# Nanobody mutations against a LytTR family protein

The site presented a mixed chemical problem: a binder had to cover exposed hydrophobic side chains while accommodating the positively charged arginines and lysine beside them. The target was a LytTR family DNA-binding domain-containing protein from Paeniclostridium sordellii, possibly just one domain of it, and the binder was a nanobody. Every structure and binding effect here came from computer prediction, and none was measured.

Target sequence: MRKVKDKKTKYILGKKDKKIYILDINEVYIFYSENQKVFVETNECKYEVEERLYEIEENLKSTSFVRVSKFAVVNMKKVRNIDMHFNGNLTMNLINNKKENISRRYISKIKDYLNNGGF

Starting nanobody: QVQLQESGGGLVQAGGSLRLSCAVSGSGFDPLLLDWYRQAPGKQRELVASLIALIIPIYADSVKGRFTITRDNAKNTVYLQMNSLKPEDTAVYYCHAFVSDLSDPDNLYDYWGQGTQVTVSS

Modelled complex:
Amino acid sequence: MRKVKDKKTKYILGKKDKKIYILDINEVYIFYSENQKVFVETNECKYEVEERLYEIEENLKSTSFVRVSKFAVVNMKKVRNIDMHFNGNLTMNLINNKKENISRRYISKIKDYLNNGGF
Amino acid sequence: QVQLQESGGGLVQAGGSLRLSCAVSGSGFDPLLLDWYRQAPGKQRELVASLIALIIPIYADSVKGRFTITRDNAKNTVYLQMNSLKPEDTAVYYCHAFVSDLSDPDNLYDYWGQGTQVTVSS
Repeated sequence: MRKVKDKKTKYILGKKDKKIYILDINEVYIFYSENQKVFVETNECKYEVEERLYEIEENLKSTSFVRVSKFAVVNMKKVRNIDMHFNGNLTMNLINNKKENISRRYISKIKDYLNNGGF
Repeated sequence: QVQLQESGGGLVQAGGSLRLSCAVSGSGFDPLLLDWYRQAPGKQRELVASLIALIIPIYADSVKGRFTITRDNAKNTVYLQMNSLKPEDTAVYYCHAFVSDLSDPDNLYDYWGQGTQVTVSS
């Protein structure tokens, strides 16, 4: 993510099984924090990344990636739909069937994404 | 301060239609959700429709295809068009706004209207 930013394609570095993988950001579904580590998921694979979620959010500013909770940055192009629960809680359903809760505190970030044309 | 005023409720026969309006007034806020809830006697209040980020309309399964939420930005008004009404739609309908304070966006508030009665006779 850091030095691979360019005008057309961005890449990130993921770690899995002591190997470094160069991941195409367009293949990424979600970044999330778990047990003080940050992970990235592509279709069926999970990798550890060195960046913190706030750094990922900043580096991917003006892209399809949106911070949706304290624990997650989601690729909006990988969202199938949003479920509404009786109590007003919202869940994003990703194309790979992963579910991610939307924290009300972060709805402003979704609004900003949609107002800017949905990069 | 935000104020919400519902209107358009009433008595209607099953199969009929009603359009609810919610006038949103006040300054110094940025709306994030504009919603309709309803509460029937003896039941918990339930979310009926929401405009997430003022753009994405989402509906409860029980009203999909029958109800439509819309917004008129110029009038600062949210509507709920209710078609093919059923007796089970009888409830008090509440407008709800979830907003951030423009002067301090980390401050988040919920505002509720007084409610408007919708009664659907069989």

Residues are numbered sequentially along each chain, without an antibody numbering scheme. In the starting model, the binder's CDR1 met the target's helical residues I107, S108 and K111. CDR2 reached across target M84, L90, K111 and L114, and CDR3 faced target R104 and R105. Each step mutated the working design, meaning the best one found up to that point.

## 1. D35Q + L54I

What D35Q + L54I produced was tighter predicted binding. At binder position 54 in CDR2, isoleucine rested against target K111 as leucine had. Position 35 in CDR1 lost its negative charge but made no lasting target contact in either form. These contacts did not explain the gain, and neither mutation could be credited alone. Both entered the working design.

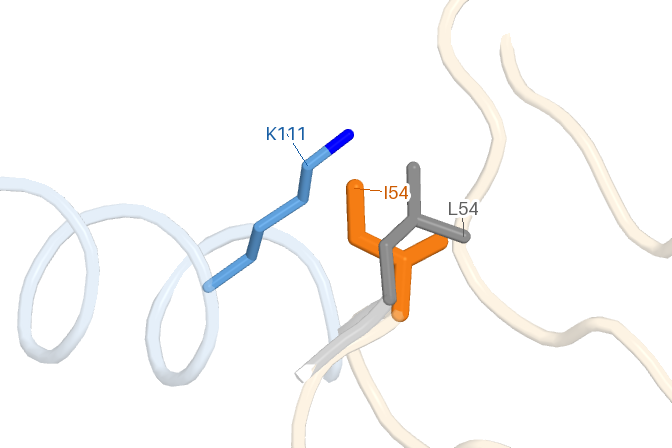
L54I beside target K111, with the old side chain in gray, the new one in orange and target residues in blue. Each close-up shows one of several predicted models, with close polar atoms joined by dashes; the discussion ignores those that don't recur across predictions.

## 2. I58F + D110Y

I58F + D110Y weakened predicted affinity for the target. In CDR2, binder I58 had touched target I82 and M84, whereas phenylalanine touched D83 and M84. In CDR3, tyrosine replaced the salt bridge between binder D110 and target R104 with a hydrogen bond. Binder L33 gained contact with M84. Losing either the charge pair or the hydrophobic contact with I82 could have been costly, and the pair was dropped.

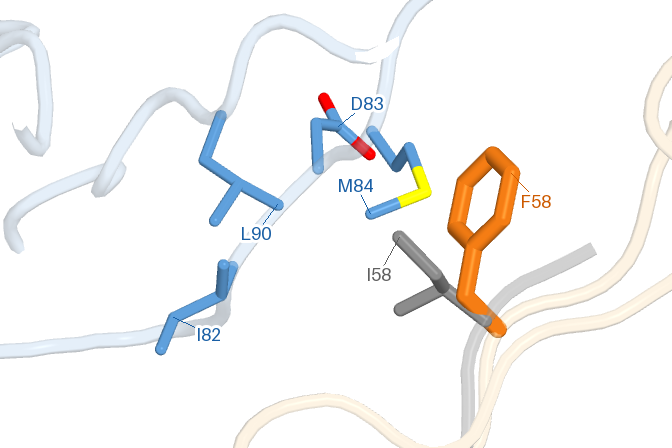
I58F with target I82, D83, M84 and L90.

## 3. P31E

Grafting P31E onto the working design greatly loosened its predicted grip. Binder P31 in CDR1 had made a backbone hydrogen bond to target K111, but the glutamate variant could not be placed reliably on the target. An acid near a lysine might look attractive, yet proline also restricts the backbone, and that restraint may have held the loop in shape. Proline stayed.

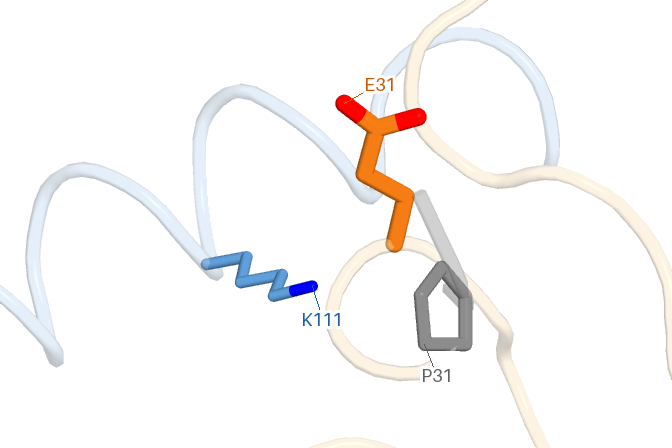
P31E laid onto the earlier design's pose, beside target K111.

## 4. I58L

With I58L in place, predicted binding rose. Binder L58 lay against target I82 and M84, the same strand residues that isoleucine had touched. The two side chains are equally large but branch at different carbons, so leucine presumably fitted this hydrophobic surface better. I58L was carried forward.

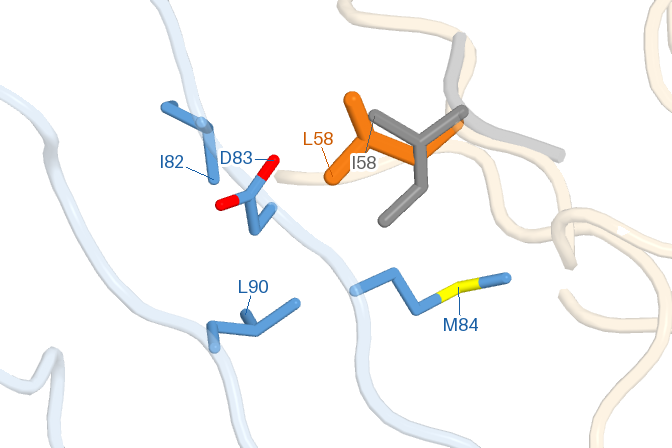
I58L with target I82, D83, M84 and L90.

## 5. S50A

It would seem that S50A left modelled affinity lower. Binder position 50 in CDR2 only grazed target M84, whether as serine or alanine. Nearby in the interface, binder L32 gained contact with target I107 and binder L33 lost contact with target R104. The serine hydroxyl may have supported the binder's own structure, though the contacts gave no clear explanation. Serine was retained.

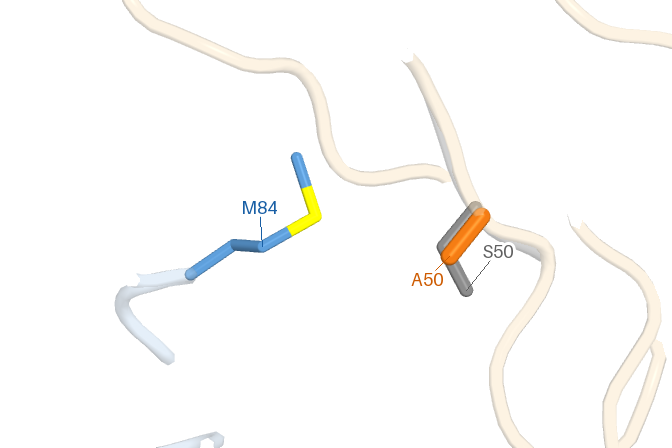
S50A beside target M84.

## 6. S50D + D110E

Following S50D + D110E, predicted binding was sharply reduced, and no dependable bound arrangement emerged. Aspartate introduced a charge where binder S50 had skirted the hydrophobic target M84. Glutamate kept the charge of binder D110 but lengthened the side chain that had paired with target R104. Burying an acid seemed the likelier problem, but the effects were not separated. Neither mutation was kept.

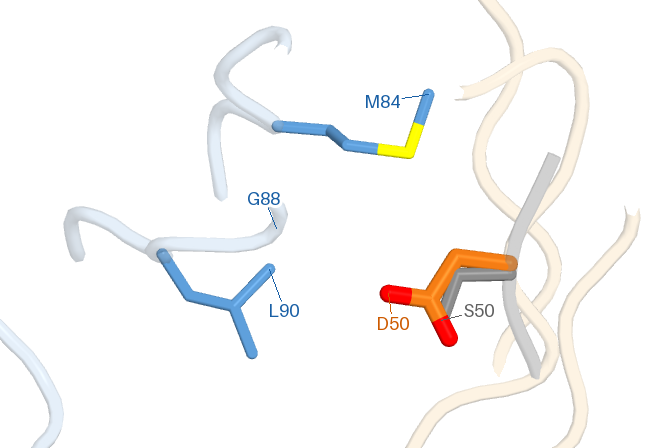
S50D with target M84, G88 and L90.

## 7. P31F

What P31F produced was much weaker predicted binding, even though the backbone hydrogen bond to target K111 survived. Binder L32 picked up target I107, while binder L33 lost target R104. Since both an acidic and an aromatic replacement had fared badly, the likely common cause was loss of proline's influence on CDR1 shape. The working design was unchanged.

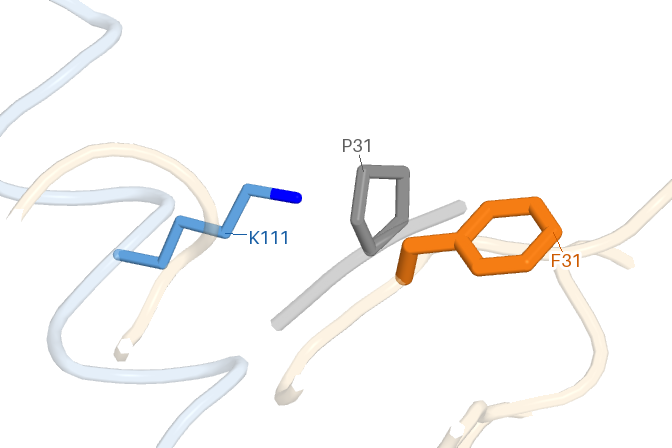
P31F beside target K111.

## 8. I56L + L58I

I56L + L58I weakened predicted affinity. Binder position 56 in CDR2 still leaned on target L114 as leucine. Returning position 58 to isoleucine preserved contact with target M84 but lost I82, and binder L33 lost target R104. Undoing the gain of step 4 could have accounted for the decline, leaving the effect of I56L uncertain. Both were discarded.

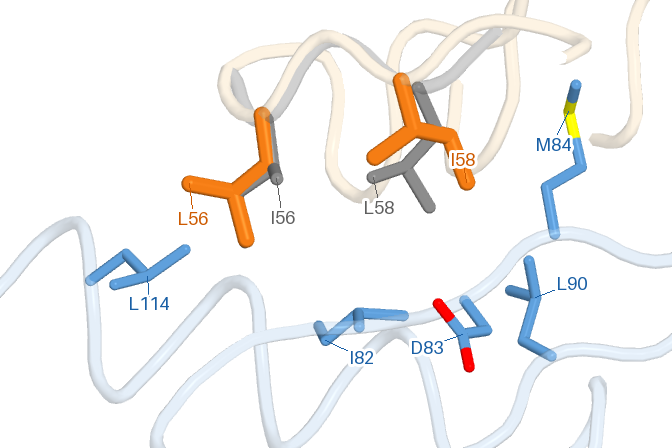
L58I and I56L with target I82, D83, M84, L90 and L114.

## 9. I52T + L58Y

Grafting I52T + L58Y onto the working design severely loosened its modelled grip and left its position on the target uncertain. Binder I52 in CDR2 had covered target L90, and binder L58 had covered I82 and M84. Threonine was smaller and more polar, while tyrosine added a bulky ring and a hydroxyl. Either could have spoiled this hydrophobic patch, and neither was adopted.

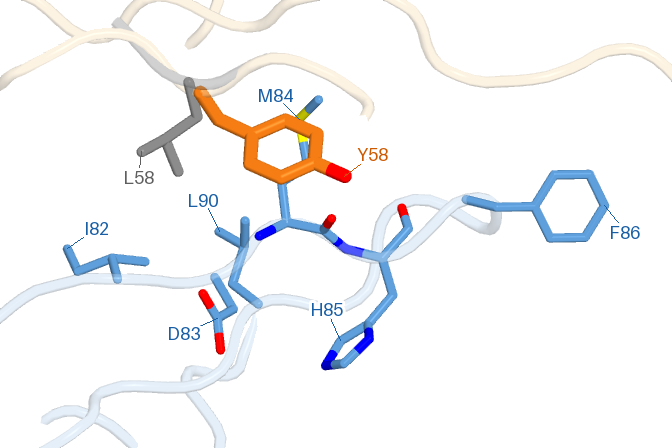
L58Y laid onto the earlier design's pose, with target I82, D83, M84, H85, F86 and L90.

## 10. P31F + D110T

With P31F + D110T in place, predicted binding fell steeply. Binder F31 kept the backbone hydrogen bond to target K111, but T110 gave up the salt bridge to target R104 and found no steady partner. Binder D106 formed a salt bridge with target R105, L32 gained target I107, and L33 lost R104. P31F alone had already caused a large decline, so the cost of D110T remained unknown. The pair was set aside.

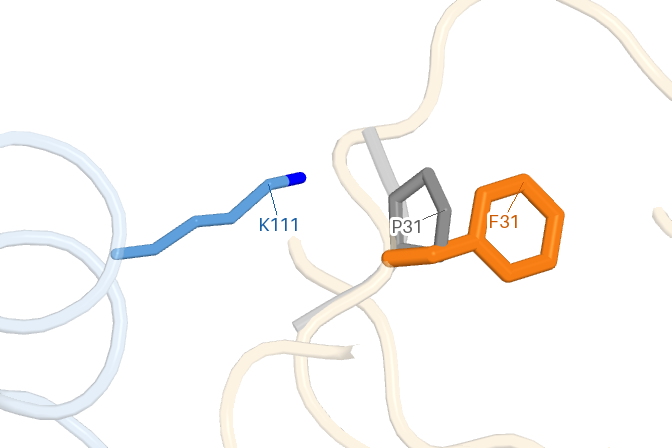
P31F, from the double mutant, beside target K111.

## 11. L33E + Y59L

It would seem that L33E + Y59L left predicted affinity lower. Binder L33 in CDR1 had nestled against target R104 and I107. Glutamate formed a salt bridge with R104 and still touched I107, while binder position 59 in CDR2 only brushed target M84 before and after. The new charge pair may not have repaid the cost of removing water from an acid beside I107, or the tyrosine may have had a structural role. Neither mutation was retained.

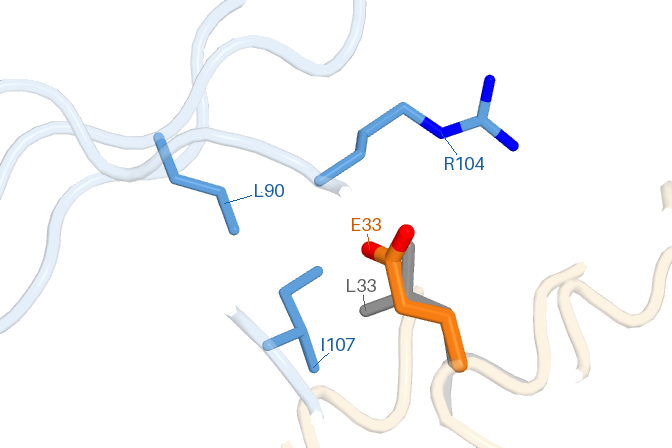
L33E with target L90, R104 and I107.

## 12. S103A

Following S103A, predicted binding was essentially unaltered. This binder position in CDR3 made no persistent target contact as serine or alanine, although binder L32 gained contact with target I107. The hydroxyl apparently mattered little here, and the working design kept serine.

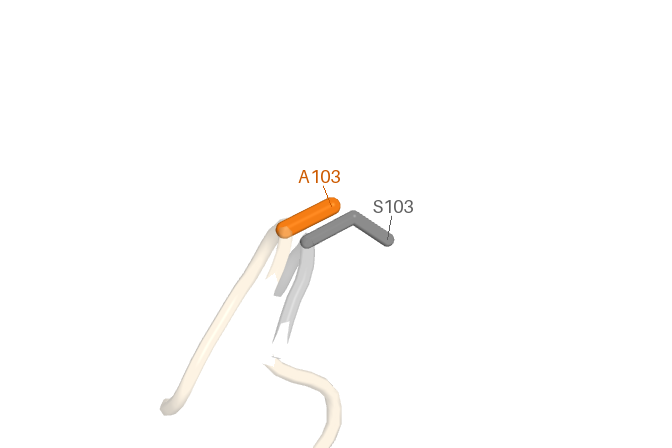
S103A, with no target residue close enough to be drawn.

## 13. D30Y + F98L

What D30Y + F98L produced was far weaker predicted binding. In CDR1, binder D30 had formed a salt bridge with target K111. Tyrosine instead lay along K111 and hydrogen-bonded to target D112. In CDR3, L98 still touched target R104 but lacked the aromatic face that phenylalanine can offer an arginine.

Binder A53 gained target I110, and binder L108 gained R104 as L33 lost it. The new contacts apparently could not make up for the missing charge, the missing ring or both. The pair was rejected.

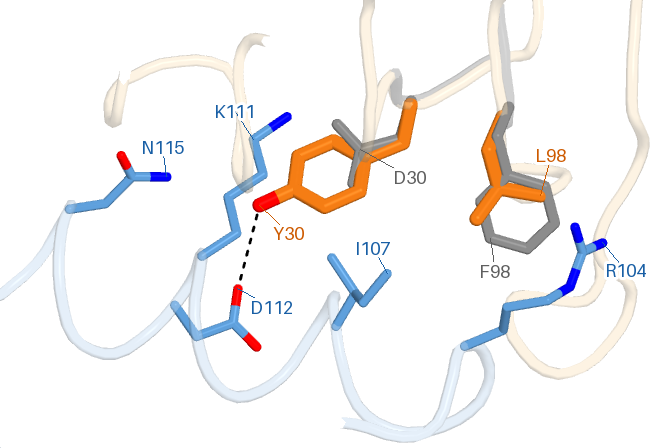
D30Y and F98L with target R104, I107, K111, D112 and N115.

## 14. S50F

S50F greatly weakened predicted affinity. Where binder S50 had just reached target M84, phenylalanine pressed against both M84 and L90, and binder L33 lost target R104. The ring suited those neighbours chemically but may have crowded the interface. Together with the alanine result, this suggested that both the small size and the hydroxyl of serine were useful, and it stayed.

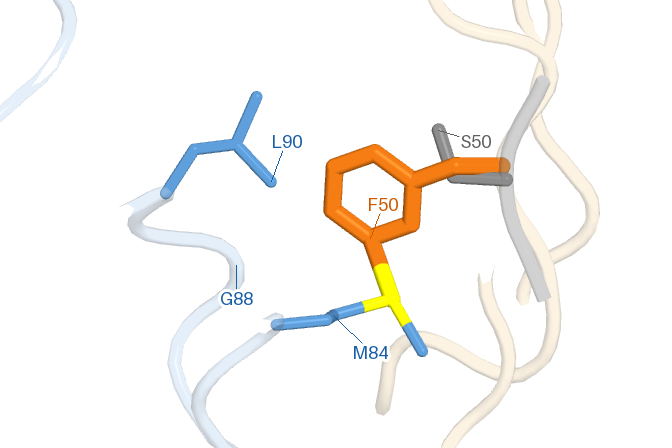
S50F with target M84, G88 and L90.

## 15. I52K + I56T

Grafting I52K + I56T onto the working design drastically loosened its predicted grip, with no trustworthy placement on the target. The two binder isoleucines had made hydrophobic contacts with target L90 and L114, respectively. Lysine brought a positive charge to an already basic site, and threonine offered less nonpolar surface. Either could have disrupted CDR2 packing, and both were dropped.

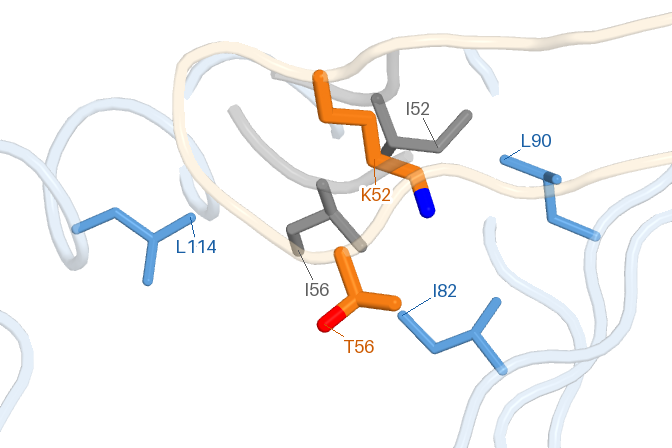
I52K and I56T laid onto the earlier design's pose, with target I82, L90 and L114.

## 16. I52L

With I52L in place, predicted binding rose. Binder I52 had touched target L90, while leucine reached both L90 on the strand and I107 on the helix. Binder L32 also gained I107, and binder L33 lost target R104. Those two shifts had appeared in weaker variants too, so leucine's bridging of the two hydrophobic residues was the more plausible source of the gain. I52L joined the working design.

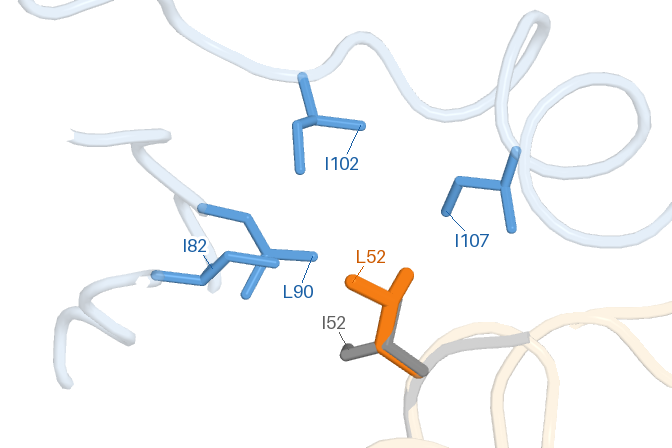
I52L with target I82, L90, I102 and I107.

## 17. P31E + F98D

It would seem that P31E + F98D left predicted affinity far lower, and the complex could not be modelled with confidence. The mutations removed the binder's proline beside target K111 and its aromatic ring against target R104, placing an acid near each positive charge. P31E had been similarly disruptive alone, so F98D could not be judged separately. Neither was carried forward.

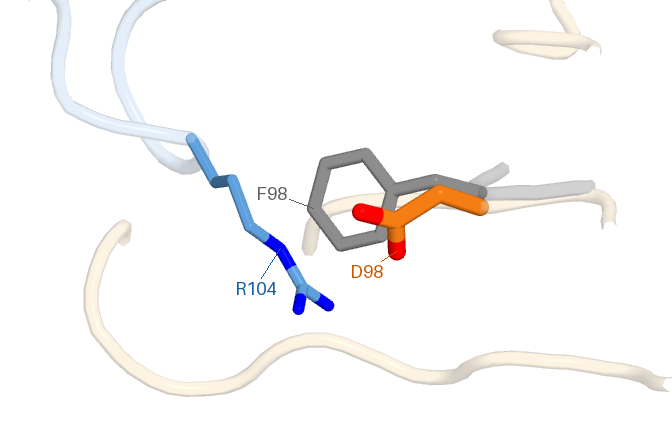
F98D laid onto the earlier design's pose, beside target R104.

## The resulting design

The best design came from step 16 and carried D35Q + I52L + L54I + I58L. Its predicted binding was far better than that of the starting nanobody, and its interface was modelled with confidence.

Final nanobody: QVQLQESGGGLVQAGGSLRLSCAVSGSGFDPLLLQWYRQAPGKQRELVASLLAIIIPLYADSVKGRFTITRDNAKNTVYLQMNSLKPEDTAVYYCHAFVSDLSDPDNLYDYWGQGTQVTVSS

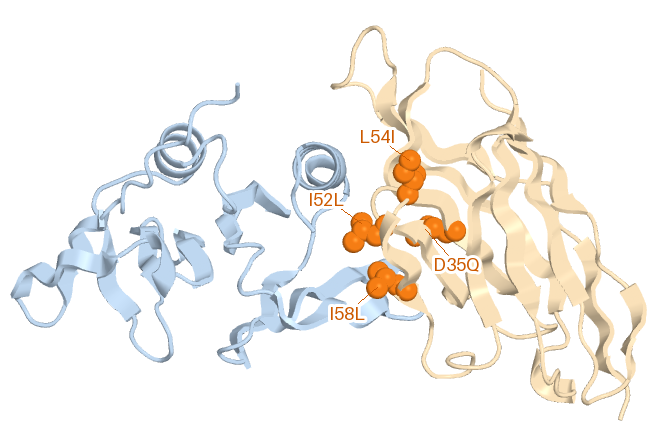
The whole final complex, with the target in pale blue, the binder in pale orange and side chains that differ from the start as orange spheres.

## What this target wants from a binder

The predictions favored aliphatic side chains over the target's hydrophobic patch. The clearest gains came from binder L52 against target L90 and I107, and binder L58 against target I82 and M84. Binder I55 and I56 covered target L114, A53 and I54 lay along K111, and L32 and L33 met I107. Framework L47 touched target M84 and G88 and shared a backbone hydrogen bond with F86.

At the basic residues, the predictions favored keeping binder D30 paired with target K111 and D110 with R104, alongside F98 against R104 and L108 against R105. The two acids and F98 were only changed in combination, so their individual worth remained uncertain. Single mutations gave firmer support for proline at binder position 31 and serine at 50.

The changes to avoid, by these predictions, were replacing that proline, adding bulk at position 50 or removing its hydroxyl, and probably putting polar residues at 52 or aromatic ones at 58. Extra acids near the target's positive charges never appeared in an improved variant, and reshaping an existing hydrophobic contact was the better-supported route.